Scientist: The target is a bacterial DUF4926 domain-containing protein.

Target sequence: MIAEHDTVVLTTAIAEHGLQAGDVGTVVHAYPDAQAFEVEFVSGDGSTVAVVTVEAGGVRPVAGSEILHVRNLPAST

Starting antibody Fv, numbered sequentially along each chain: VH: QVQLVQSGAEVKKPGSSVKVSCKASGYTLTGYSTHWVRQAPGQGLEWIGWINTFYGATEYNEKFKGKATITADESTNTAYMELSSLRSEDTAVYYCARTSPPPRLAYWGQGTLVTVSS VL: DIQMTQSPSTLSASVGDRVTITCRSSQSISNSYGLNFLEWYQQKPGKAPKLLIYKASNLESGVPARFSGSGSGTEFTLTISSLQPDDFATYYCFQDKSNPLTFGQGTKVEVK

Predicted starting complex, target first:
Amino acid sequence: MIAEHDTVVLTTAIAEHGLQAGDVGTVVHAYPDAQAFEVEFVSGDGSTVAVVTVEAGGVRPVAGSEILHVRNLPAST
Amino acid sequence: QVQLVQSGAEVKKPGSSVKVSCKASGYTLTGYSTHWVRQAPGQGLEWIGWINTFYGATEYNEKFKGKATITADESTNTAYMELSSLRSEDTAVYYCARTSPPPRLAYWGQGTLVTVSS
Amino acid sequence: DIQMTQSPSTLSASVGDRVTITCRSSQSISNSYGLNFLEWYQQKPGKAPKLLIYKASNLESGVPARFSGSGSGTEFTLTISSLQPDDFATYYCFQDKSNPLTFGQGTKVEVK
């Protein structure tokens, strides 16, 4: 089960925050019934892009065989 | 329309068991965790446990471990709670409740009164 | 385990009064991101509880605007700005920060 402080990968986009499947975040709260997680996404300068509620299945753990990549955020428009 | 309909009231003798059903309509049980809550006569609300069928997980209040067993049947869209070795102290109204996103107990069954008497 | 304590246990009030109920937790039910894992429920005799407030301050859809919630850390407040006849009921706070999930003991709001 996904726990607080785990590194997780989005499985679906969250367009209102400019987040895409494959984006990596940190669990800042795991709800006791595992219905959802509060996940923080930060940019490379350490600033918070968003803290979003993600339902079960909308994130997965980073696999031990995975190399993390970076993605540029879209420009503000 | 989201609705939880529980089985009817039960009168049981000490030492027996009871299985309370909670039939979901307007949604699929798989998508949402289901909680059980009890209320003894004249008393407050007490959380019993939850079931999450997406992860295949349950959790119980320690007070109810060995007393309550929470299950679900996805094919009939029904959650269940079985109480074993009933005693008079188990007399209460038992509620099922469903979470909503963001997680919160937004929908409740009507309650099932279980009365344990000799 | 996180204990939830409400005050007062019973409150006598008249229609039109401002009503305040306090809920205290034995340990913080907030996190460093400002999330507050507290809910408020209303219950009338013979009825199932009804969700009023989630995450301490968010009003559930369909709940009248006279209800509001506030607080963080270990102390939380439910406020009814102008009590209506429909509001005489018992109110419970509930934490969903960690297992086991716990309710406060309840606050009965009754007619003066």
């Amino acid at each position: 089960m996904i726990a607080e402080h785990d590194t997780v990968v989005l499985t679906t986009a969250i367009a209102e925050h400019g987040l895409q499947a494959g984006d990596v975040g940190t669990v800042v709260h795991a709800y006791p019934d595992a219905q959802a997680f509060e996940v923080e996404f930060v940019s490379g300068d350490g600033s918070t892009v968003a803290v979003v509620t993600v339902e079960a299945g909308g994130v997965r753990p980073v696999a031990g065989s995975e190399i993390l990549h970076v993605r540029n955020l879209p420009a503000s428009t | 329309q989201v609705q939880l309909v529980q089985s009817g009231a039960e009168v049981k003798k000490p030492g027996s068991s009871v299985k309370v059903s909670c039939k979901a309509s307007g949604y699929t049980l798989t998508g949402y965790s289901t909680h059980w809550v009890r209320q003894a006569p004249g008393q407050g609300l007490e959380w019993i446990g939850w079931i999450n069928t997406f992860y295949g997980a349950t959790e119980y209040n320690e007070k109810f471990k060995g007393k309550a067993t929470i299950t679900a049947d996805e094919s009939t869209n029904t959650a269940y709670m079985e109480l074993s070795s009933l005693r008079s102290e188990d007399t209460a109204v038992y509620y099922c409740a469903r979470t909503s996103p963001p997680p919160r107990l937004a929908y409740w069954g009507q309650g099932t009164l279980v009365t344990v008497s000799s | 385990d996180i204990q939830m304590t409400q005050s007062p246990s019973t409150l006598s009030a008249s229609v039109g009064d401002r009503v305040t109920i306090t809920c205290r937790s034995s340990q913080s039910i907030s996190n460093s991101y400002g999330l507050n894992f507290l809910e408020w429920y209303q219950q009338k005799p013979g009825k199932a509880p009804k969700l009023l407030i989630y995450k301490a301050s968010n009003l559930e859809s369909g709940v009248p605007a006279r209800f509001s919630g506030s607080g963080s850390g270990t102390e939380f407040t439910l406020t009814i700005s102008s009590l209506q006849p429909d509001d005489f009921a018992t109110y419970y706070c509930f934490q969903d920060k960690s297992n086991p999930l716990t309710f406060g003991q309840g606050t009965k709001v009754e007619v003066k």

Colleague: Every structure and binding outcome here is a computed prediction, not a measurement.

Scientist: What's VL L35N likely to do to binding?

Colleague: Likely nothing. VL Leu35, in CDR-L1, rests against Glu38 on a target strand, and asparagine does the same, so this contact apparently doesn't need a hydrophobic side chain. The starting design remains the baseline.

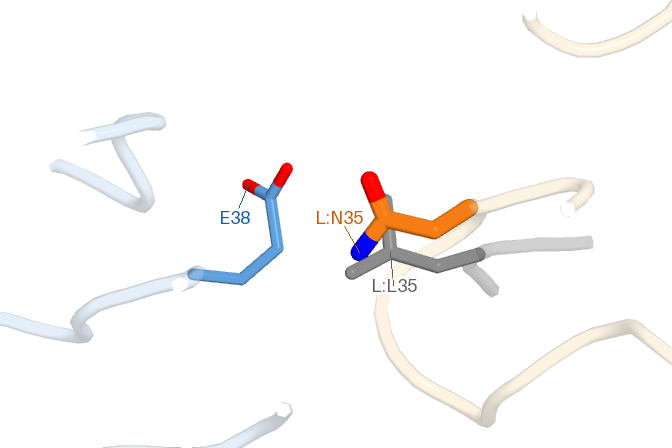
VL L35N beside target Glu38, with the old side chain gray, the new one orange and target residues blue. The close-ups each come from a single predicted structure, whose polar contacts are dashed; some don't hold up in repeat predictions, and the text doesn't count them.

Scientist: Does VH Y55R/T99K with VL N31D/S98N sacrifice binding strength?

Colleague: Yes, a great deal of predicted strength. VH Tyr55 in CDR-H2 packs against target Met1, Ala34, Phe37 and Ala56, a largely hydrophobic patch that arginine only grazes. VL Asp31 loses the asparagine's hydrogen bond to the target's Val28 backbone. VH Lys99 gains a salt bridge to target Asp33, but that doesn't rescue the set.

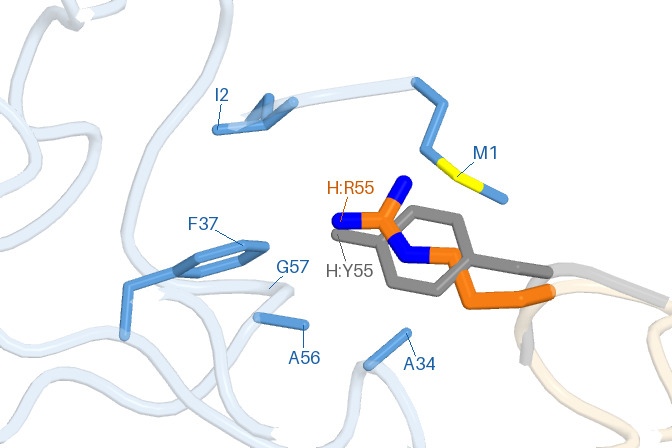
VH Y55R with target Met1, Ile2, Ala34, Phe37, Ala56 and Gly57.

Scientist: In which direction does VL L35M push binding?

Colleague: Upward, in the prediction, and this becomes the baseline. Methionine lies against target Glu38 just as leucine does, so the contacts don't explain the gain. Its flexible, unbranched chain may simply fit better.

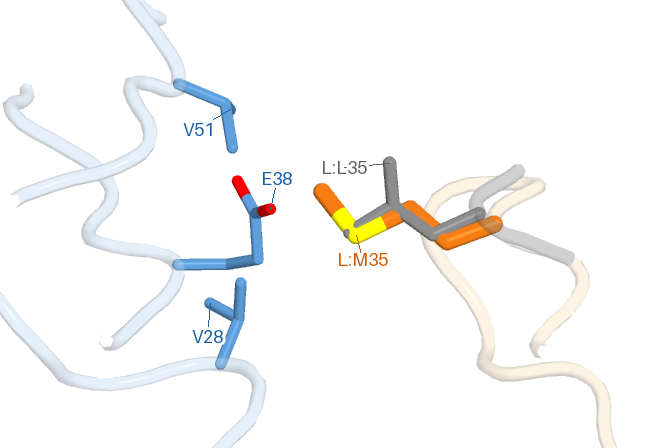
VL L35M with target Val28, Glu38 and Val51.

Scientist: Is the VH Y55W variant an improvement over the baseline?

Colleague: No, it's predicted to be on par, so tyrosine stays. Tryptophan covers the same patch, adds target Ile2 and hydrogen-bonds to the target's Ala34 backbone. Either aromatic ring seems to serve, and the extra contacts bring no clear benefit.

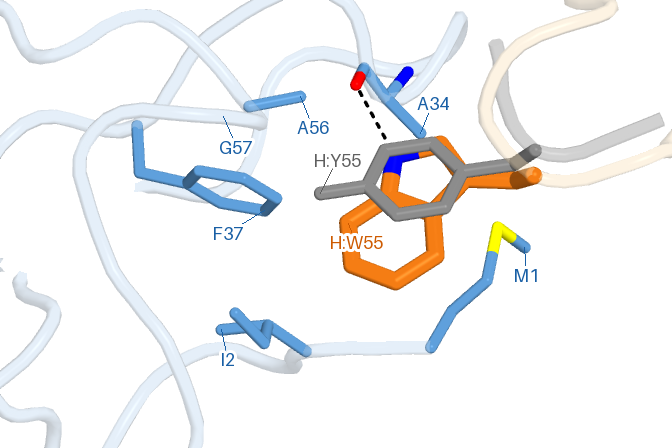
VH Y55W with target Met1, Ile2, Ala34, Phe37, Ala56 and Gly57.

Scientist: What are VH G31D/P101A/R104K and VL N99T likely to do to binding?

Colleague: Likely diminish it. VH Asp31 keeps the backbone hydrogen bond to target Gln35, VH Ala101 still meets target Glu55, and VH position 104 has no stable contact either way. The clearest loss is in CDR-L3: VL Asn99 packs on target Pro32 and hydrogen-bonds to its backbone, while the shorter threonine hardly reaches it. That makes N99T a suspect, though it isn't isolated.

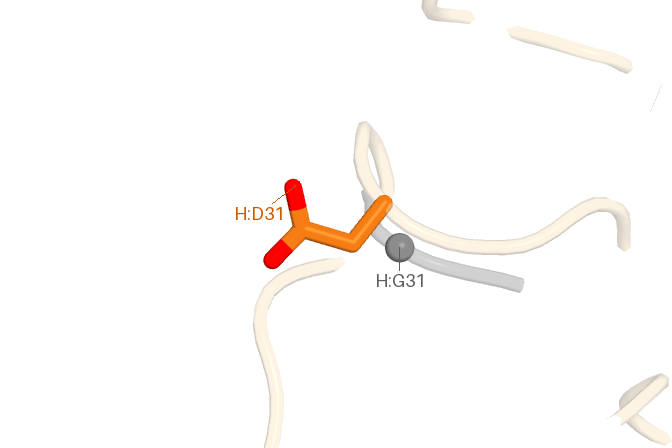
VH G31D, with no target residue close enough to be drawn.

Scientist: Does VH S33Y/F54Q with VL Y33H/K55Y cost binding strength?

Colleague: Yes, the predicted loss is large, and no reliable bound arrangement emerges. In the baseline, VH Ser33 hydrogen-bonds to target Asp33 and Gln35, where tyrosine may be too bulky, and VH Phe54 covers target Ala56 and Gly57. VL Tyr33 hydrogen-bonds to target Glu40, and VL Lys55 forms a salt bridge with target Glu38. Any of these replacements could be responsible.

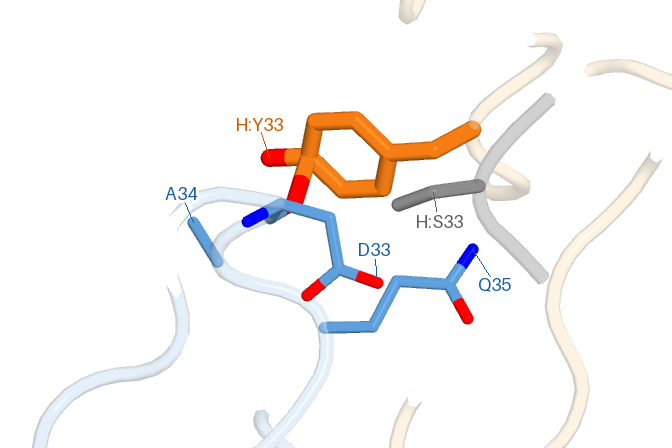
VH S33Y with target Asp33, Ala34 and Gln35.

Scientist: Which way does VH W50N/N52H/Y55H with VL S98L push binding?

Colleague: Sharply downward in the prediction, with the complex too uncertain to read new contacts. VH Trp50 normally lies against target Pro32 and Asp33, and VH Asn52 hydrogen-bonds to the backbone of target Asp33 and Ala34. Replacing both along with VH Tyr55 plausibly dismantles CDR-H2's hold on that loop. VL Ser98 has little contact to lose.

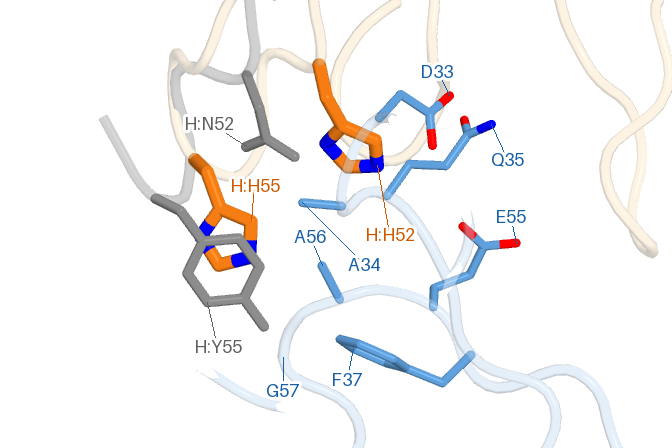
VH Y55H/N52H with target Asp33, Ala34, Gln35, Phe37, Glu55, Ala56 and Gly57.

Scientist: Is VH Y32H/S33A/P101A with VL D96N an improvement over the baseline?

Colleague: Yes, a predicted improvement, and all four edits carry forward. VH Ala33 gives up serine's side-chain hydrogen bonds but still packs on target Asp33 and bonds through its backbone to target Gln35, so the hydroxyl looks dispensable. VH Ala101 keeps touching target Glu55, while VH His32 and VL Asn96 remain marginal. Removing a negative charge near an acidic target might help, but the contacts don't account for the gain.

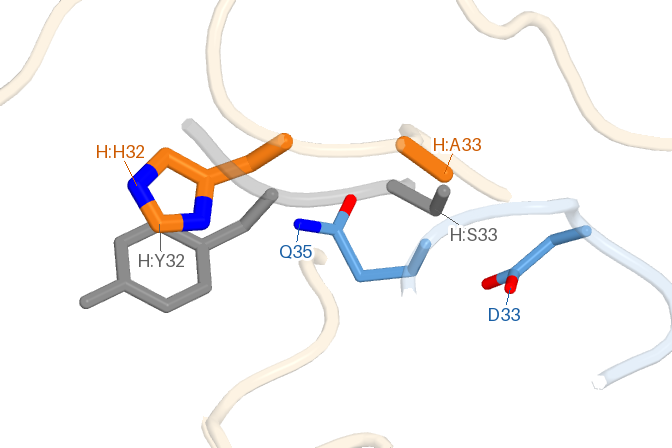
VH S33A/Y32H with target Asp33 and Gln35.

Scientist: What's VH W50K likely to do to binding?

Colleague: Likely diminish it severely, leaving no dependable model of the complex. Tryptophan offers a broad face to target Pro32 and Asp33 and a hydrogen bond to the Pro32 backbone. This lone edit suggests that a flexible, charged chain can't replace the ring, even beside an aspartate.

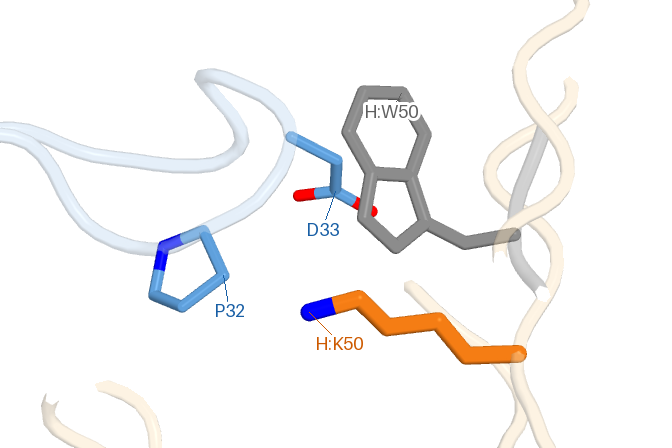
VH W50K with target Pro32 and Asp33.

Scientist: Does VH Y55I with VL Y33V/S98A/L101F sacrifice binding strength?

Colleague: Yes, predicted strength falls steeply, and the antibody can't be placed with confidence. Two aromatic rings go: VH Tyr55 from the hydrophobic patch, and VL Tyr33 from target Val28 and Glu40. Valine can't supply the hydrogen bond to that glutamate. Phenylalanine may also crowd target Pro32, which VL Leu101 touches, but these effects can't be separated.

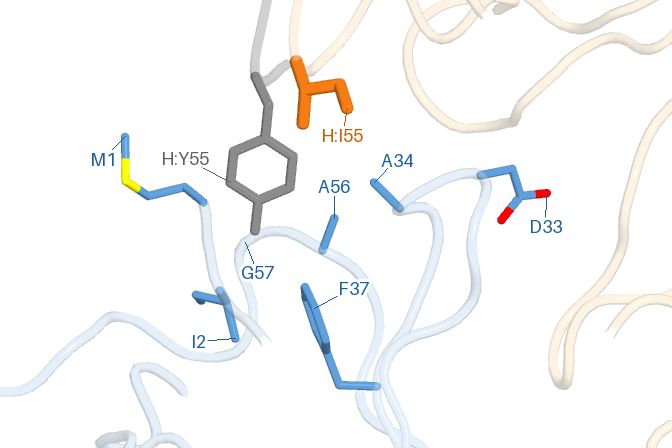
VH Y55I with target Met1, Ile2, Asp33, Ala34, Phe37, Ala56 and Gly57.

Scientist: In which direction does VL E60Q push binding?

Colleague: Nowhere; predicted binding stays put, and so does the baseline. Neither residue at this CDR-L2 position makes lasting contact with the target, which probably explains why losing the charge matters so little.

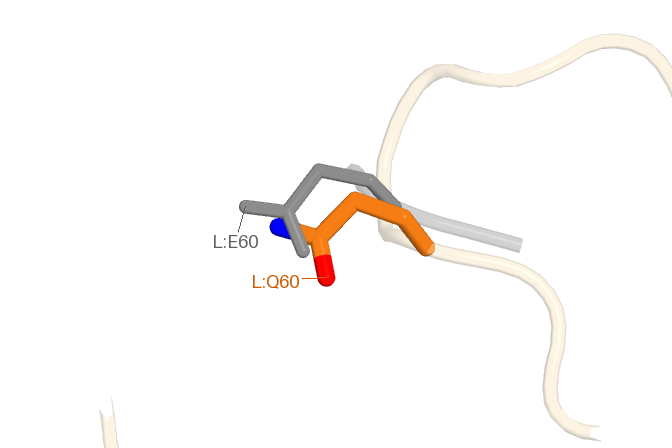
VL E60Q, with no target residue near enough to be drawn.

Scientist: Does VH H32Y/P103A/A106D with VL M35I improve on the baseline?

Colleague: No, it's predicted to be a setback. VH Pro103 in CDR-H3 packs on target Tyr31 and Ala36; alanine keeps only the tyrosine and may loosen the antibody loop. VL Ile35 still meets target Glu38 but replaces the methionine that helped earlier. Either could contribute, while the other two edited residues have little or no contact.

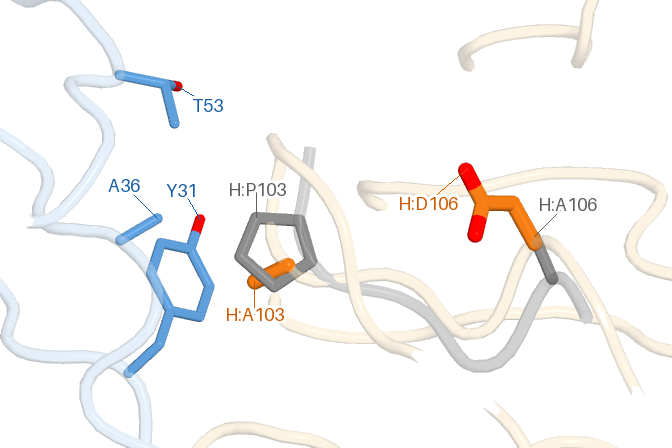
VH P103A/A106D with target Tyr31, Ala36 and Thr53.

Scientist: What are VH H35D/W50F/T99A and VL S98I likely to do to binding?

Colleague: Likely weaken it greatly. VH His35 hydrogen-bonds to target Asp33, and aspartate instead puts two negative charges close together, a plausible cause. VH Phe50 keeps the packing on target Pro32 and Asp33 but loses the hydrogen bond. VH Ala99 packs on target Gln35, yet VH Gly31 loses its bond to that residue, and VL Asn99 lets go of target Pro32.

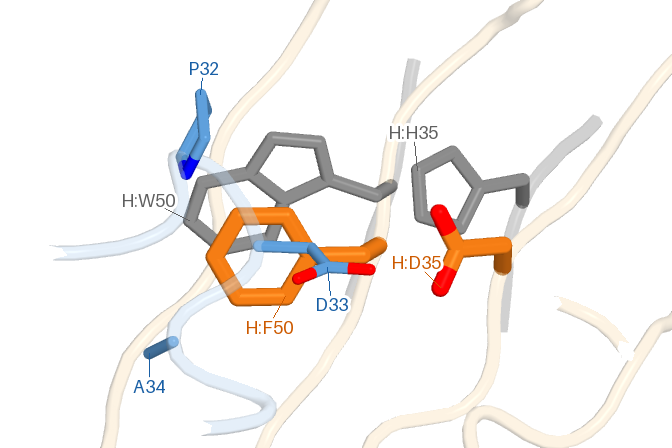
VH W50F/H35D with target Pro32, Asp33 and Ala34.

Scientist: Does VH H32Y/A101F/A106D with VL M35L sacrifice binding strength?

Colleague: No, predicted strength is preserved, and the baseline stands. Where VH Ala101 touches only target Glu55, phenylalanine also reaches target Ala36, Thr53 and Val54, so there is room for a ring. Its added packing might offset the return to VL Leu35, still against target Glu38, but this step can't establish that.

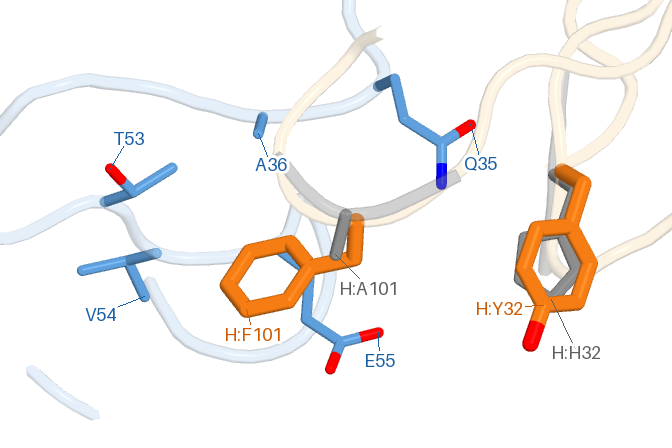
VH A101F/H32Y with target Gln35, Ala36, Thr53, Val54 and Glu55.

Scientist: In which direction does VH G31D/R104K/A106D with VL L101V push binding?

Colleague: Upward, as modelled, and all four join the baseline. VH Asp31 keeps the backbone bond to target Gln35, VL Val101 still packs on target Pro32, and VH Lys104 and Asp106 make no stable contact. Elsewhere, VH Ala57 gains packing on target Met1 and VH Thr99 on target Asp33, while VH Trp50 loses its hydrogen bond. A subtle reseating may explain the gain, with no single edit earning credit.

G31D, R104K and P101A have now all appeared in improved designs, which strengthens the suspicion against VL N99T.

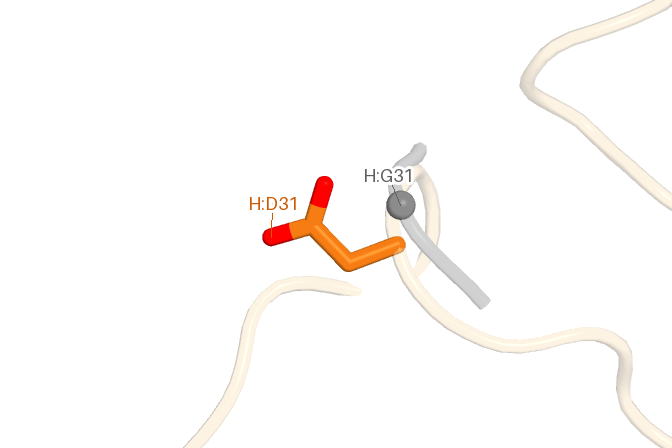
VH G31D, with no target residue within drawing distance.

Scientist: Is VH A33L/T99P with VL N31S/F37K an improvement over the baseline?

Colleague: No, it's predicted to be far worse, without a trustworthy bound structure. VL Phe37 packs on target His29 and Tyr31, rings that lysine probably suits less well. Proline can't reproduce VH Thr99's hydrogen bond to target Asp33, and leucine may overfill the space beside that aspartate at VH position 33. VL Asn31 is only a glancing contact in this baseline.

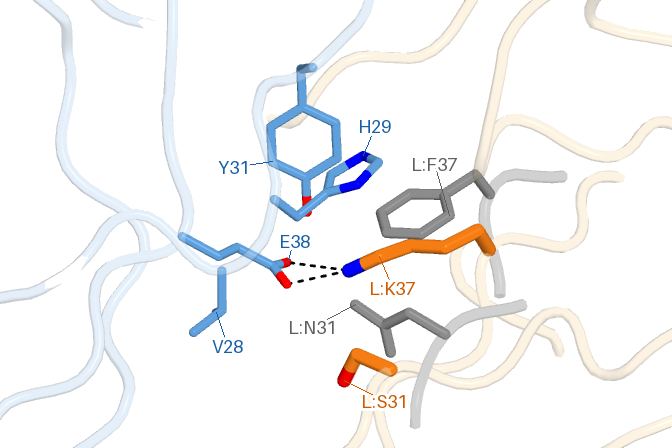
VL F37K/N31S with target Val28, His29, Tyr31 and Glu38.

Scientist: What are VH A33S/P103N and VL M35K/N99F likely to do to binding?

Colleague: Likely diminish it a lot, although VL Lys35 gains a salt bridge with target Glu38. VH Ser33 keeps alanine's contacts, but VH Asn103 loses proline's packing on target Gln35 and Ala36. VL Phe99 forfeits the hydrogen bond to target Pro32 and scarcely touches it. Both losses echo earlier unfavorable sets.

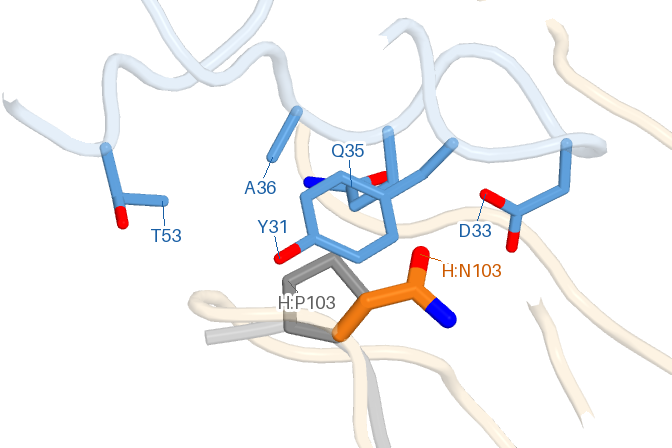
VH P103N with target Tyr31, Asp33, Gln35, Ala36 and Thr53.

Scientist: Does VH D31S/N52G with VL N96S/S98V sacrifice binding strength?

Colleague: Yes, heavily, according to the prediction. Glycine removes VH Asn52's hydrogen bonds to the backbone of target Asp33 and Ala34. Nearby, VH Phe54 slips off target Gly57, and VH Tyr55 off target Met1 and Ala34, suggesting the asparagine helps position CDR-H2. VH Ser31 keeps its backbone bond and both VL positions stay peripheral, so N52G is the likeliest cause.

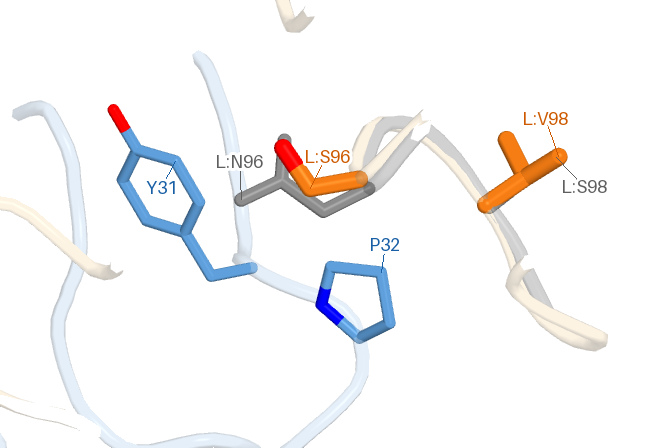
VL N96S/S98V with target Tyr31 and Pro32.

Scientist: Which design comes out best overall?

Colleague: The one carrying VH G31D/Y32H/S33A/P101A/R104K/A106D and VL L35M/D96N/L101V. It is predicted to bind far better than the starting design, with a confidently modelled interface.

Its sequence is: VH: QVQLVQSGAEVKKPGSSVKVSCKASGYTLTDHATHWVRQAPGQGLEWIGWINTFYGATEYNEKFKGKATITADESTNTAYMELSSLRSEDTAVYYCARTSAPPKLDYWGQGTLVTVSS VL: DIQMTQSPSTLSASVGDRVTITCRSSQSISNSYGMNFLEWYQQKPGKAPKLLIYKASNLESGVPARFSGSGSGTEFTLTISSLQPDDFATYYCFQNKSNPVTFGQGTKVEVK

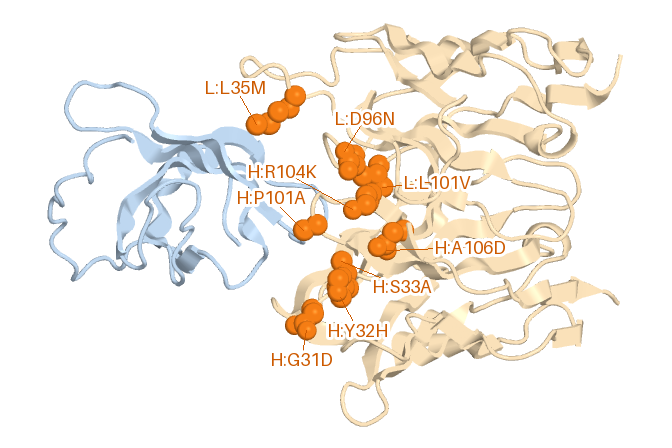
The whole final complex, with the target pale blue, the antibody pale orange and side chains that differ from the start as orange spheres.

Scientist: What does this target want from a binder?

Colleague: The predictions favor a close grip on the target loop from Tyr31 to Gln35. That means a broad aromatic at VH 50, a small residue at VH 33, and hydrogen bonds from VH His35, Asn52 and Thr99 and VL Asn99, with VH Pro103 and VL Val101 packing alongside.

Around that loop, they favor tyrosine or tryptophan at VH 55 on the hydrophobic patch, and the rings of VH Phe54, VL Tyr33 and VL Phe37. Near target Glu38, they favor VL Met35 and the salt bridge from VL Lys55.

They disfavor lysine in place of VH Trp50 and, on the less direct evidence of grouped edits, losing the other rings, adding bulk at VH 33, placing an acid against target Asp33, or removing the asparagines that bond to the target's backbone. A new salt bridge or extra packing is no assurance of better predicted binding.